Designing a minibinder against SUN domain-containing protein 2

The target is SUN domain-containing protein 2 from Mesangiospermae, possibly a single domain of it: MLEPSFGEPGQCFPLQGSSGFVEIRLRTGIIPEAVTLEHVSKRVAYDSSSAPKDCRASAWFESPDDDPSSHAKMYILSEFSYDLDRSSAQTFNVETADLGVVNMVRLDFTSNHGNSALTCIYRFRVHGYEPNSPAAMGLQA

The starting minibinder is: MERFWVFVNDELYLVTVDDDGRPVDAERVRDSELPADAPDVFVFRTSAPLLGSVPVYRRDDGIDVDLLAVRLN

Here is the predicted structure of the unmutated complex.
């Protein structure tokens, strides 16, 4: 049985334990600008202990043709702590300047808010732009 | 209804979404069932075995990534 997970309490992607990761291949290459991590609102949450806490977002470019020995350059996008006392959707700006194009993103969490059995990810978003857009050029030459 | 193919830790799943874009079904399938002309195959890797749910990438505007979950049948 499948239930929609978007925006509802208990409808999260669960990972066993209080630490772990998820890696996501993007549809297109982007230059990342920010990430957003969301958990269910405390106002409606049955239990907020499964929220991730100390996190790192990273990204790289991975091609099907790449040499297996060439680990693509990995960029640290942001290191942050998700704070239950702030809004349910928290956005963290990319800290690294001069990023190249990425098509893989990874969210690591090294702790959560007290749940030893599982950590729930309700929504993780990566914001950015495609390299050939007007925003990518900054100033039209 | 739309269908998407999703690899999670090298296992292939077929995810069905309704007309509102909500994931409503996920099923483990054989790699041979992936169409040769599938336009997109979404790929996820995770640190632990799935706990009865499949992650999905919801397409919002083509540049954002939304991680959602659909319980496995």
């Amino acid at each position: 049985m499948l239930e929609p997970s978007f925006g509802e309490p208990g409808q999260c992607f669960p990972l066993q334990g209080s630490s772990g990761f998820v890696e996501i291949r993007l549809r297109t290459g982007i230059i990342p600008e920010a990430v957003t991590l969301e958990h269910v609102s405390k106002r409606v949450a049955y239990d907020s202990s499964s929220a991730p806490k100390d996190c790192r977002a990273s990204a790289w470019f991975e091609s099907p043709d790449d040499d297996p020995s060439s680990h693509a350059k990995m960029y640290i996008l942001s290191e942050f702590s998700y704070d239950l006392d702030r809004s349910s959707a928290q956005t963290f700006n990319v800290e690294t300047a001069d990023l190249g194009v990425v098509n893989m993103v990874r969210l690591d969490f090294t702790s959560n808010h007290g749940n030893s059995a599982l950590t729930c990810i309700y929504r993780f978003r990566v914001h950015g732009y495609e390299p050939n857009s007007p925003a990518a050029m900054g100033l039209q030459a | 209804m739309e269908r998407f193919w999703v690899f999670v830790n090298d296992e292939l799943y077929l995810v069905t979404v309704d007309d509102d874009g909500r994931p409503v079904d996920a099923e483990r399938v054989r790699d041979s069932e992936l169409p040769a002309d599938a336009p997109d195959v979404f790929v996820f890797r995770t640190s632990a075995p799935l706990l009865g749910s499949v992650p999905v990438y919801r397409r919002d505007d083509g540049i954002d990534v939304d991680l959602l979950a659909v319980r496995l049948n």

All structures and binding effects described here are computed predictions, not laboratory measurements.

1. The first candidate makes two mutations in the binder, p.Val43Arg and p.Asp66Glu. Val43, in strand 4, pairs its backbone with target Arg25 and rests against it, while Asp66, in strand 6, forms a salt bridge with target Arg123. Predicted binding is improved, and this becomes the parent sequence. Arg43 keeps the valine's contacts, and Glu66 holds the salt bridge while also reaching target Arg125. Elsewhere, binder Arg59 engages target Thr28 and Glu130, although binder Arg45 loses a salt bridge to target Glu62. A longer acidic side chain plausibly suits the paired arginines, but neither mutation is tested alone.

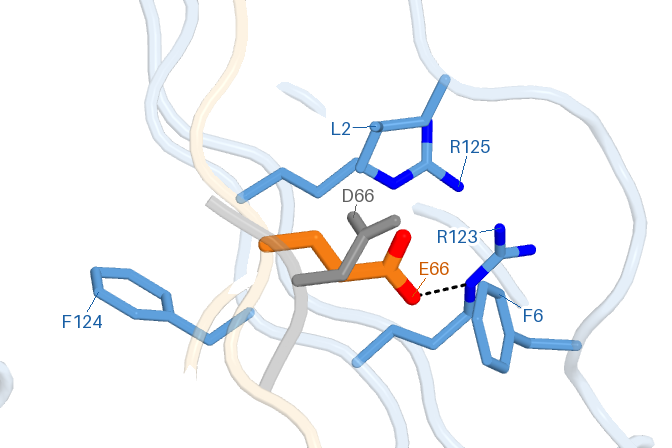
The p.Asp66Glu site near target Arg123 and Arg125, with the old side chain gray, the new one orange and target residues blue. Here and below, any dashes link polar atoms that lie close in one sampled model; some don't hold up in repeat predictions, and the text doesn't count them.

2. Next comes p.Ser47Thr, in the loop after strand 4. Ser47 lies against target Gly20 and Phe21, hydrogen bonding to the Phe21 backbone through both its own backbone and its hydroxyl. The modelled interface deteriorates sharply. Thr47 keeps the backbone pairing but loses the hydroxyl's bond, and binder Leu51 comes away from target Leu15 and Gln16. There is probably too little room here for an extra methyl group.

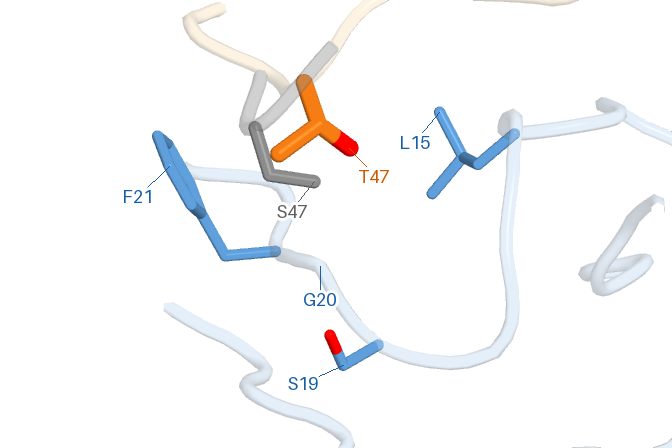
Position 47 with p.Ser47Thr, beside target Gly20 and Phe21.

3. In p.Phe42Tyr, a hydroxyl is added to a strand 4 ring that only grazes target Arg27. Predicted binding is essentially unchanged, so the parent sequence stays. Tyr42 does lean on Arg27 and hydrogen bond to it, but such a bond may gain little over the ones both groups could make with water.

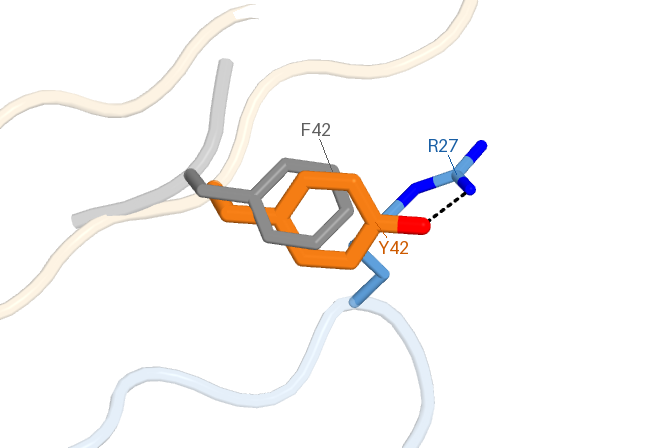
The p.Phe42Tyr mutation and target Arg27.

4. The mutation p.Asp60Trp replaces a strand 5 residue in faint contact with target Met1. It is expected neither to help nor to hurt, and is not kept. The indole settles against target Pro4, but this N-terminal segment may be too peripheral or mobile to reward extra contact.

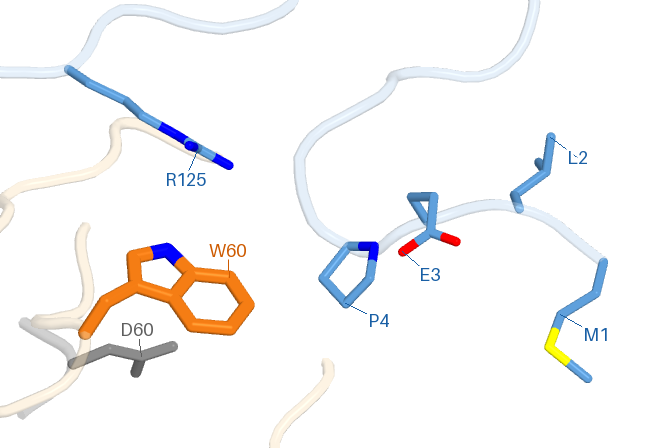
Position 60 with p.Asp60Trp, near target Met1 through Pro4.

5. With p.Leu67Ala, a strand 6 side chain is cut back to a methyl group. Leu67 nestles against target Ile24 and Phe124 and pairs its backbone with Phe124. This candidate is predicted to bind far worse. Ala67 retains only a glancing contact with Ile24, the backbone pairing is gone, and the binder shifts, rearranging its loop contacts around target Phe13 to Gln16. The leucine appears to be a hydrophobic anchor that holds its strand in place.

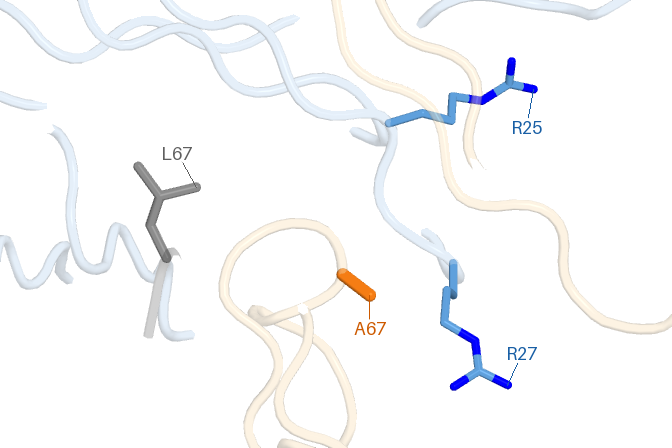
The p.Leu67Ala site with target Arg25 and Arg27, the parent binder superposed on the candidate's model.

6. Position 47 is varied again with p.Ser47Met, replacing the serine that hydrogen bonds to the backbone of target Phe21. Predicted binding is greatly reduced. Met47 still touches Gly20 and Phe21, but the hydrogen bonds are lost and the binder moves. Taken with the threonine result, this suggests a site that needs both a small side chain and a well-placed hydroxyl.

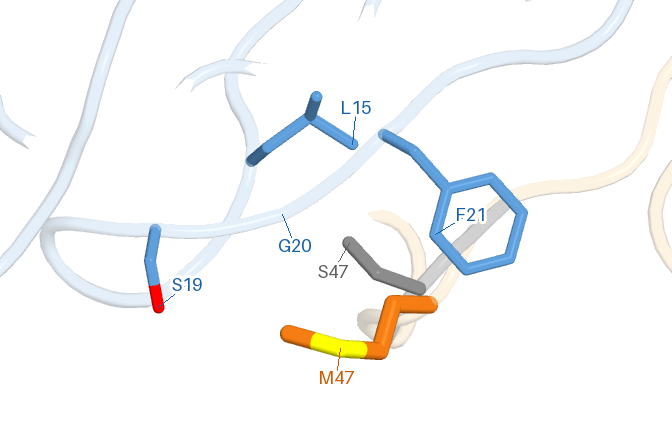
The p.Ser47Met mutation next to target Gly20 and Phe21.

7. This candidate combines p.Arg43Lys with p.Glu66Arg. In the parent sequence, Arg43 pairs with target Arg25, and Glu66 sits against target Arg125 while forming a salt bridge with Arg123. The combination is expected to hurt. Lys43 reproduces the arginine's contacts, whereas Arg66 brings a positive charge up against both target arginines. Trading attraction for repulsion is the likelier cause, though a contribution from the lysine cannot be excluded.

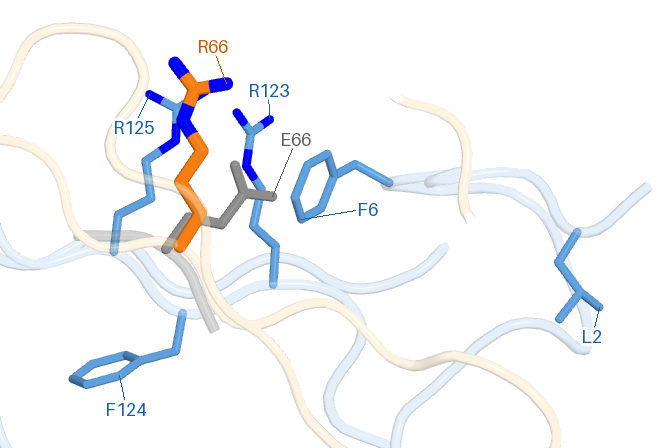
Position 66 with p.Glu66Arg, facing target Arg123 and Arg125.

8. Here p.Glu66Arg is paired with p.Leu68Tyr. Glu66 is the acidic partner of target Arg123, and Leu68, also in strand 6, has no consistent contact with the target. The candidate is predicted to bind worse. Tyr68 finds no steady partner either, Arg66 again crowds Arg123 and Arg125, and binder Leu67 loses touch with target Ile24. Neither candidate isolates the charge reversal, but their shared decline points toward it.

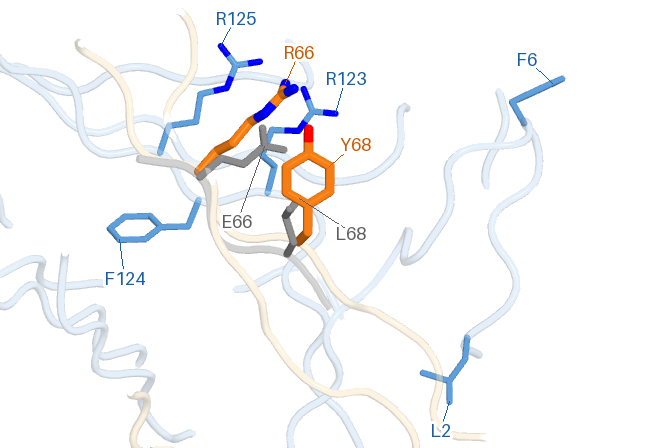
The p.Glu66Arg and p.Leu68Tyr mutations, with target Phe6, Arg123 and Arg125.

9. Strand 6 receives both p.Ile63Ser and p.Leu67Tyr. Ile63 brushes target Val126, Gly128 and Tyr129, while Leu67 lies against target Ile24 and Phe124. The modelled interface deteriorates markedly. Locally, things look favorable: Ser63 gains a backbone hydrogen bond to Gly128, and Tyr67 keeps the leucine's contacts and adds target Ile121. However, the binder's loop rearranges, with Leu50 leaving target Phe13 and Leu51 leaving target Leu15 and Gln16. The tyrosine may be too bulky for its site, although the two mutations cannot be separated.

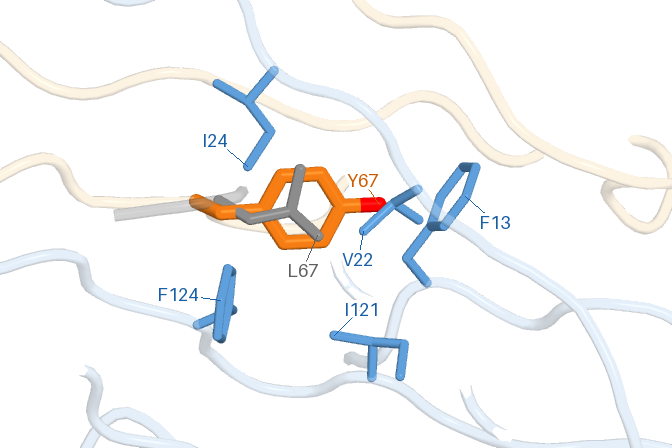
The p.Leu67Tyr site among target Ile24, Ile121 and Phe124.

10. The next pair is p.Phe44Leu and p.Leu68Pro. Phe44, in strand 4, covers target Ile24, and Leu68 makes no lasting target contact. Together they are expected to hurt considerably. Leu44 still meets Ile24 and Pro68 skims target Phe6 and Tyr122, but the binder is displaced, and its Leu50 and Leu51 lose their hold on target Phe13 and Pro14. Proline could distort strand 6 right beside Leu67, and the smaller residue at 44 could loosen the packing; either or both may be responsible.

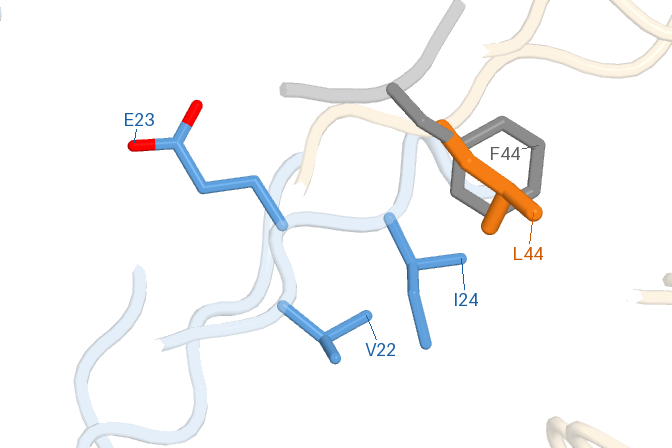
The p.Phe44Leu mutation by target Val22, Glu23 and Ile24.

11. The single mutation p.Arg43Pro alters the residue whose backbone hydrogen bonds to target Arg25. Predicted binding is drastically reduced, and the model cannot place the binder with confidence. Valine, arginine and lysine all maintain the pairing at this position. Proline lacks an amide hydrogen and fits poorly in a strand, so it probably breaks the ladder of hydrogen bonds joining the two proteins.

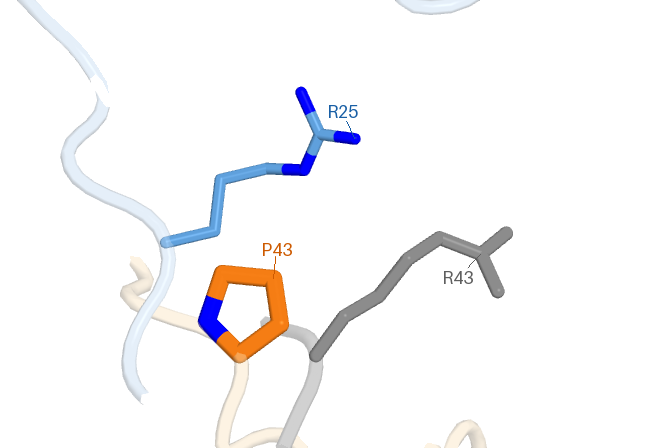
Position 43 with p.Arg43Pro, opposite target Arg25.

12. In strand 5, p.Pro55Ser accompanies p.Tyr57His. Pro55 rests on target Phe13, and Tyr57 lies across target Ile24 and Leu26 while hydrogen bonding to the backbone of target Arg27. This candidate is predicted to bind much worse. No reliable binding orientation emerges, so new contacts cannot be read from it. Both replacements are smaller and more polar, which may leave hydrophobic target surface uncovered, but their separate effects are unknown.

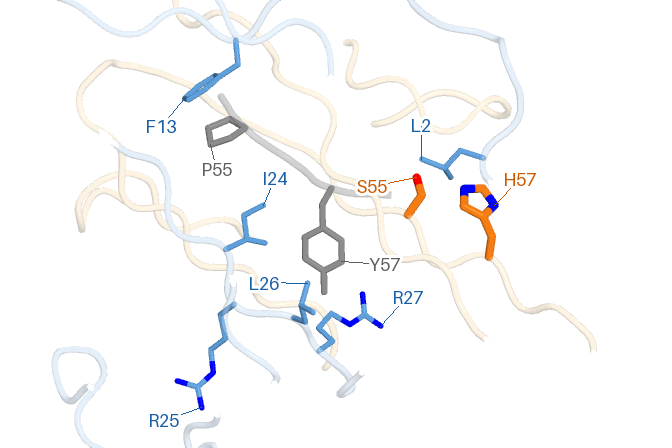
The p.Pro55Ser and p.Tyr57His mutations with target Phe13, Ile24, Leu26 and Arg27, the candidate superposed on the parent's pose.

13. With p.Arg45Gln, strand 4 loses a positive charge. Arg45 pairs its backbone with target Glu23 and lies along that residue. The modelled interface deteriorates severely. Gln45 preserves the backbone pairing but gives up the packing against Glu23. A long, basic side chain probably complements this acidic spot, though so small a change in contacts does not fully explain so large an effect.

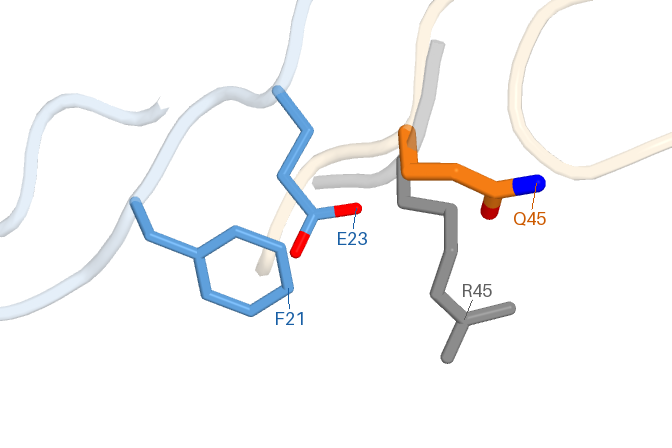
The p.Arg45Gln site near target Phe21 and Glu23.

14. This candidate carries p.Phe42Met and p.Leu67Asn. Phe42 makes slight contact with target Arg27, and Leu67 sits against target Ile24 and Phe124, pairing with the latter's backbone. Predicted binding is strongly reduced. The binder shifts, Met42 has no stable partner, and Asn67 ends up against target Phe13 with the Phe124 pairing lost. A polar amide is a poor match for the leucine's hydrophobic site, and the resemblance to the alanine result makes it the main suspect, without clearing Met42.

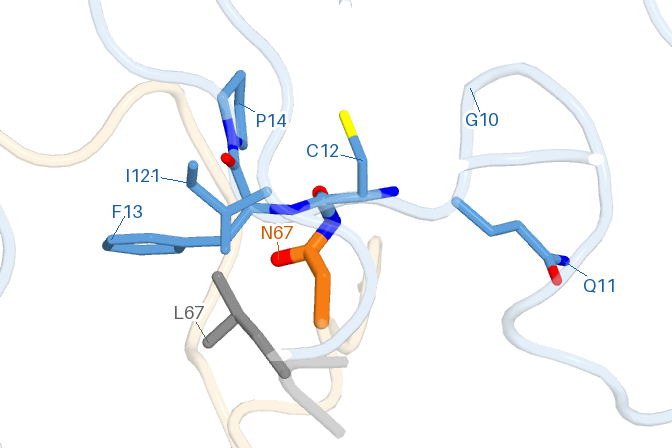
The p.Leu67Asn site with target Phe13, Pro14 and Ile121, the parent binder superposed on the candidate's model.

15. The mutation p.Ile63Gly removes a strand 6 side chain that lightly touches target Val126, Gly128 and Tyr129. The modelled interface improves, and this candidate becomes the parent sequence. Gly63 itself makes only faint contacts, with target Ile30 and Gly128 to Glu130, but its binder neighbor Asp64 gains a hydrogen bond to the Gly128 backbone. Less bulk or more backbone freedom may let this end of the strand settle closer. Serine here also allows a bond to Gly128, so any benefit in candidate 9 may be masked by Tyr67.

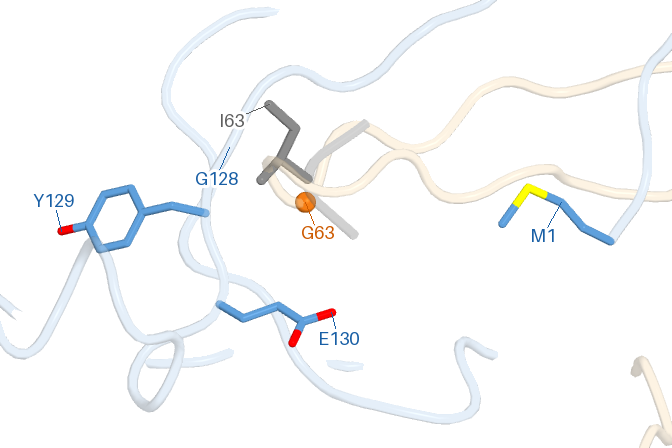
Position 63 with p.Ile63Gly, near target Gly128, Tyr129 and Glu130.

16. In p.Thr46Ile, a hydrophobic side chain replaces a strand 4 threonine that contacts target Phe13 and Leu15. Predicted binding is about the same, and the mutation is not carried forward. Ile46 keeps those contacts and adds target Val22. Both residues are β-branched, and threonine may already fill the site adequately.

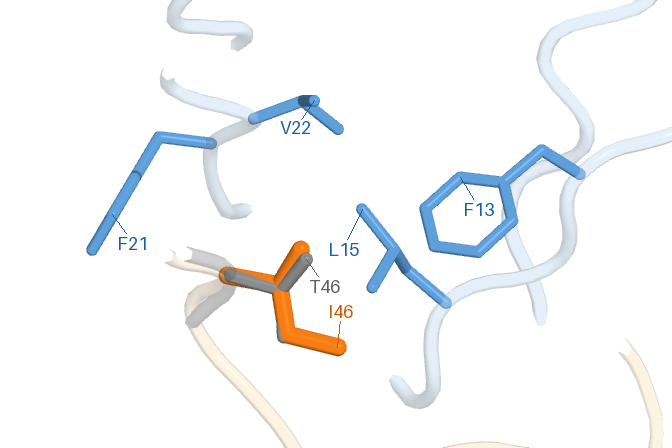
The p.Thr46Ile mutation among target Phe13, Leu15 and Val22.

The best design overall is candidate 15, which carries p.Val43Arg, p.Ile63Gly and p.Asp66Glu. Its interface is modelled with confidence, and it is predicted to bind far better than the starting design.

Its sequence is: MERFWVFVNDELYLVTVDDDGRPVDAERVRDSELPADAPDVFRFRTSAPLLGSVPVYRRDDGGDVELLAVRLN

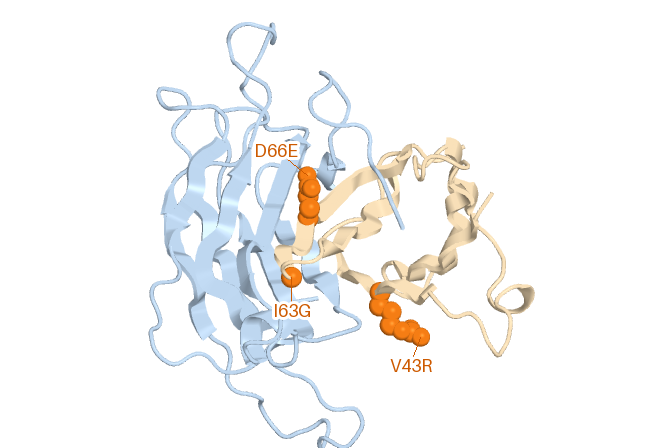
The final complex, with the target pale blue, the binder pale orange and the side chains that differ from the start as orange spheres.

For this target, the predictions favor a binder that pairs with two target strands. Binder residues 43, 45 and 47 bond to the backbone of target Arg25, Glu23 and Phe21, while residues 65 and 67 pair with target Val126 and Phe124. Around these pairings, binder Phe44, Tyr57 and Leu67 cover target Ile24, Leu26 and Phe124, and binder Thr46, Leu50, Leu51 and Pro55 cover the stretch from target Phe13 to Gln16. Position 67 does best with a medium-sized hydrophobic side chain, position 47 with serine, and position 63 with glycine.

The modelled interface also favors complementary charges: an acid at binder position 66 facing target Arg123 and Arg125, and arginine at 45 beside target Glu23. The final model adds salt bridges from binder Asp40 to target Arg27 and from binder Arg59 to target Glu130.

The predictions argue against proline in the pairing strands, a positive charge at 66, extra bulk at 47, and small or polar replacements in the hydrophobic contacts. The added contacts tried at binder positions 42, 46 and 60 bring no clear predicted gain.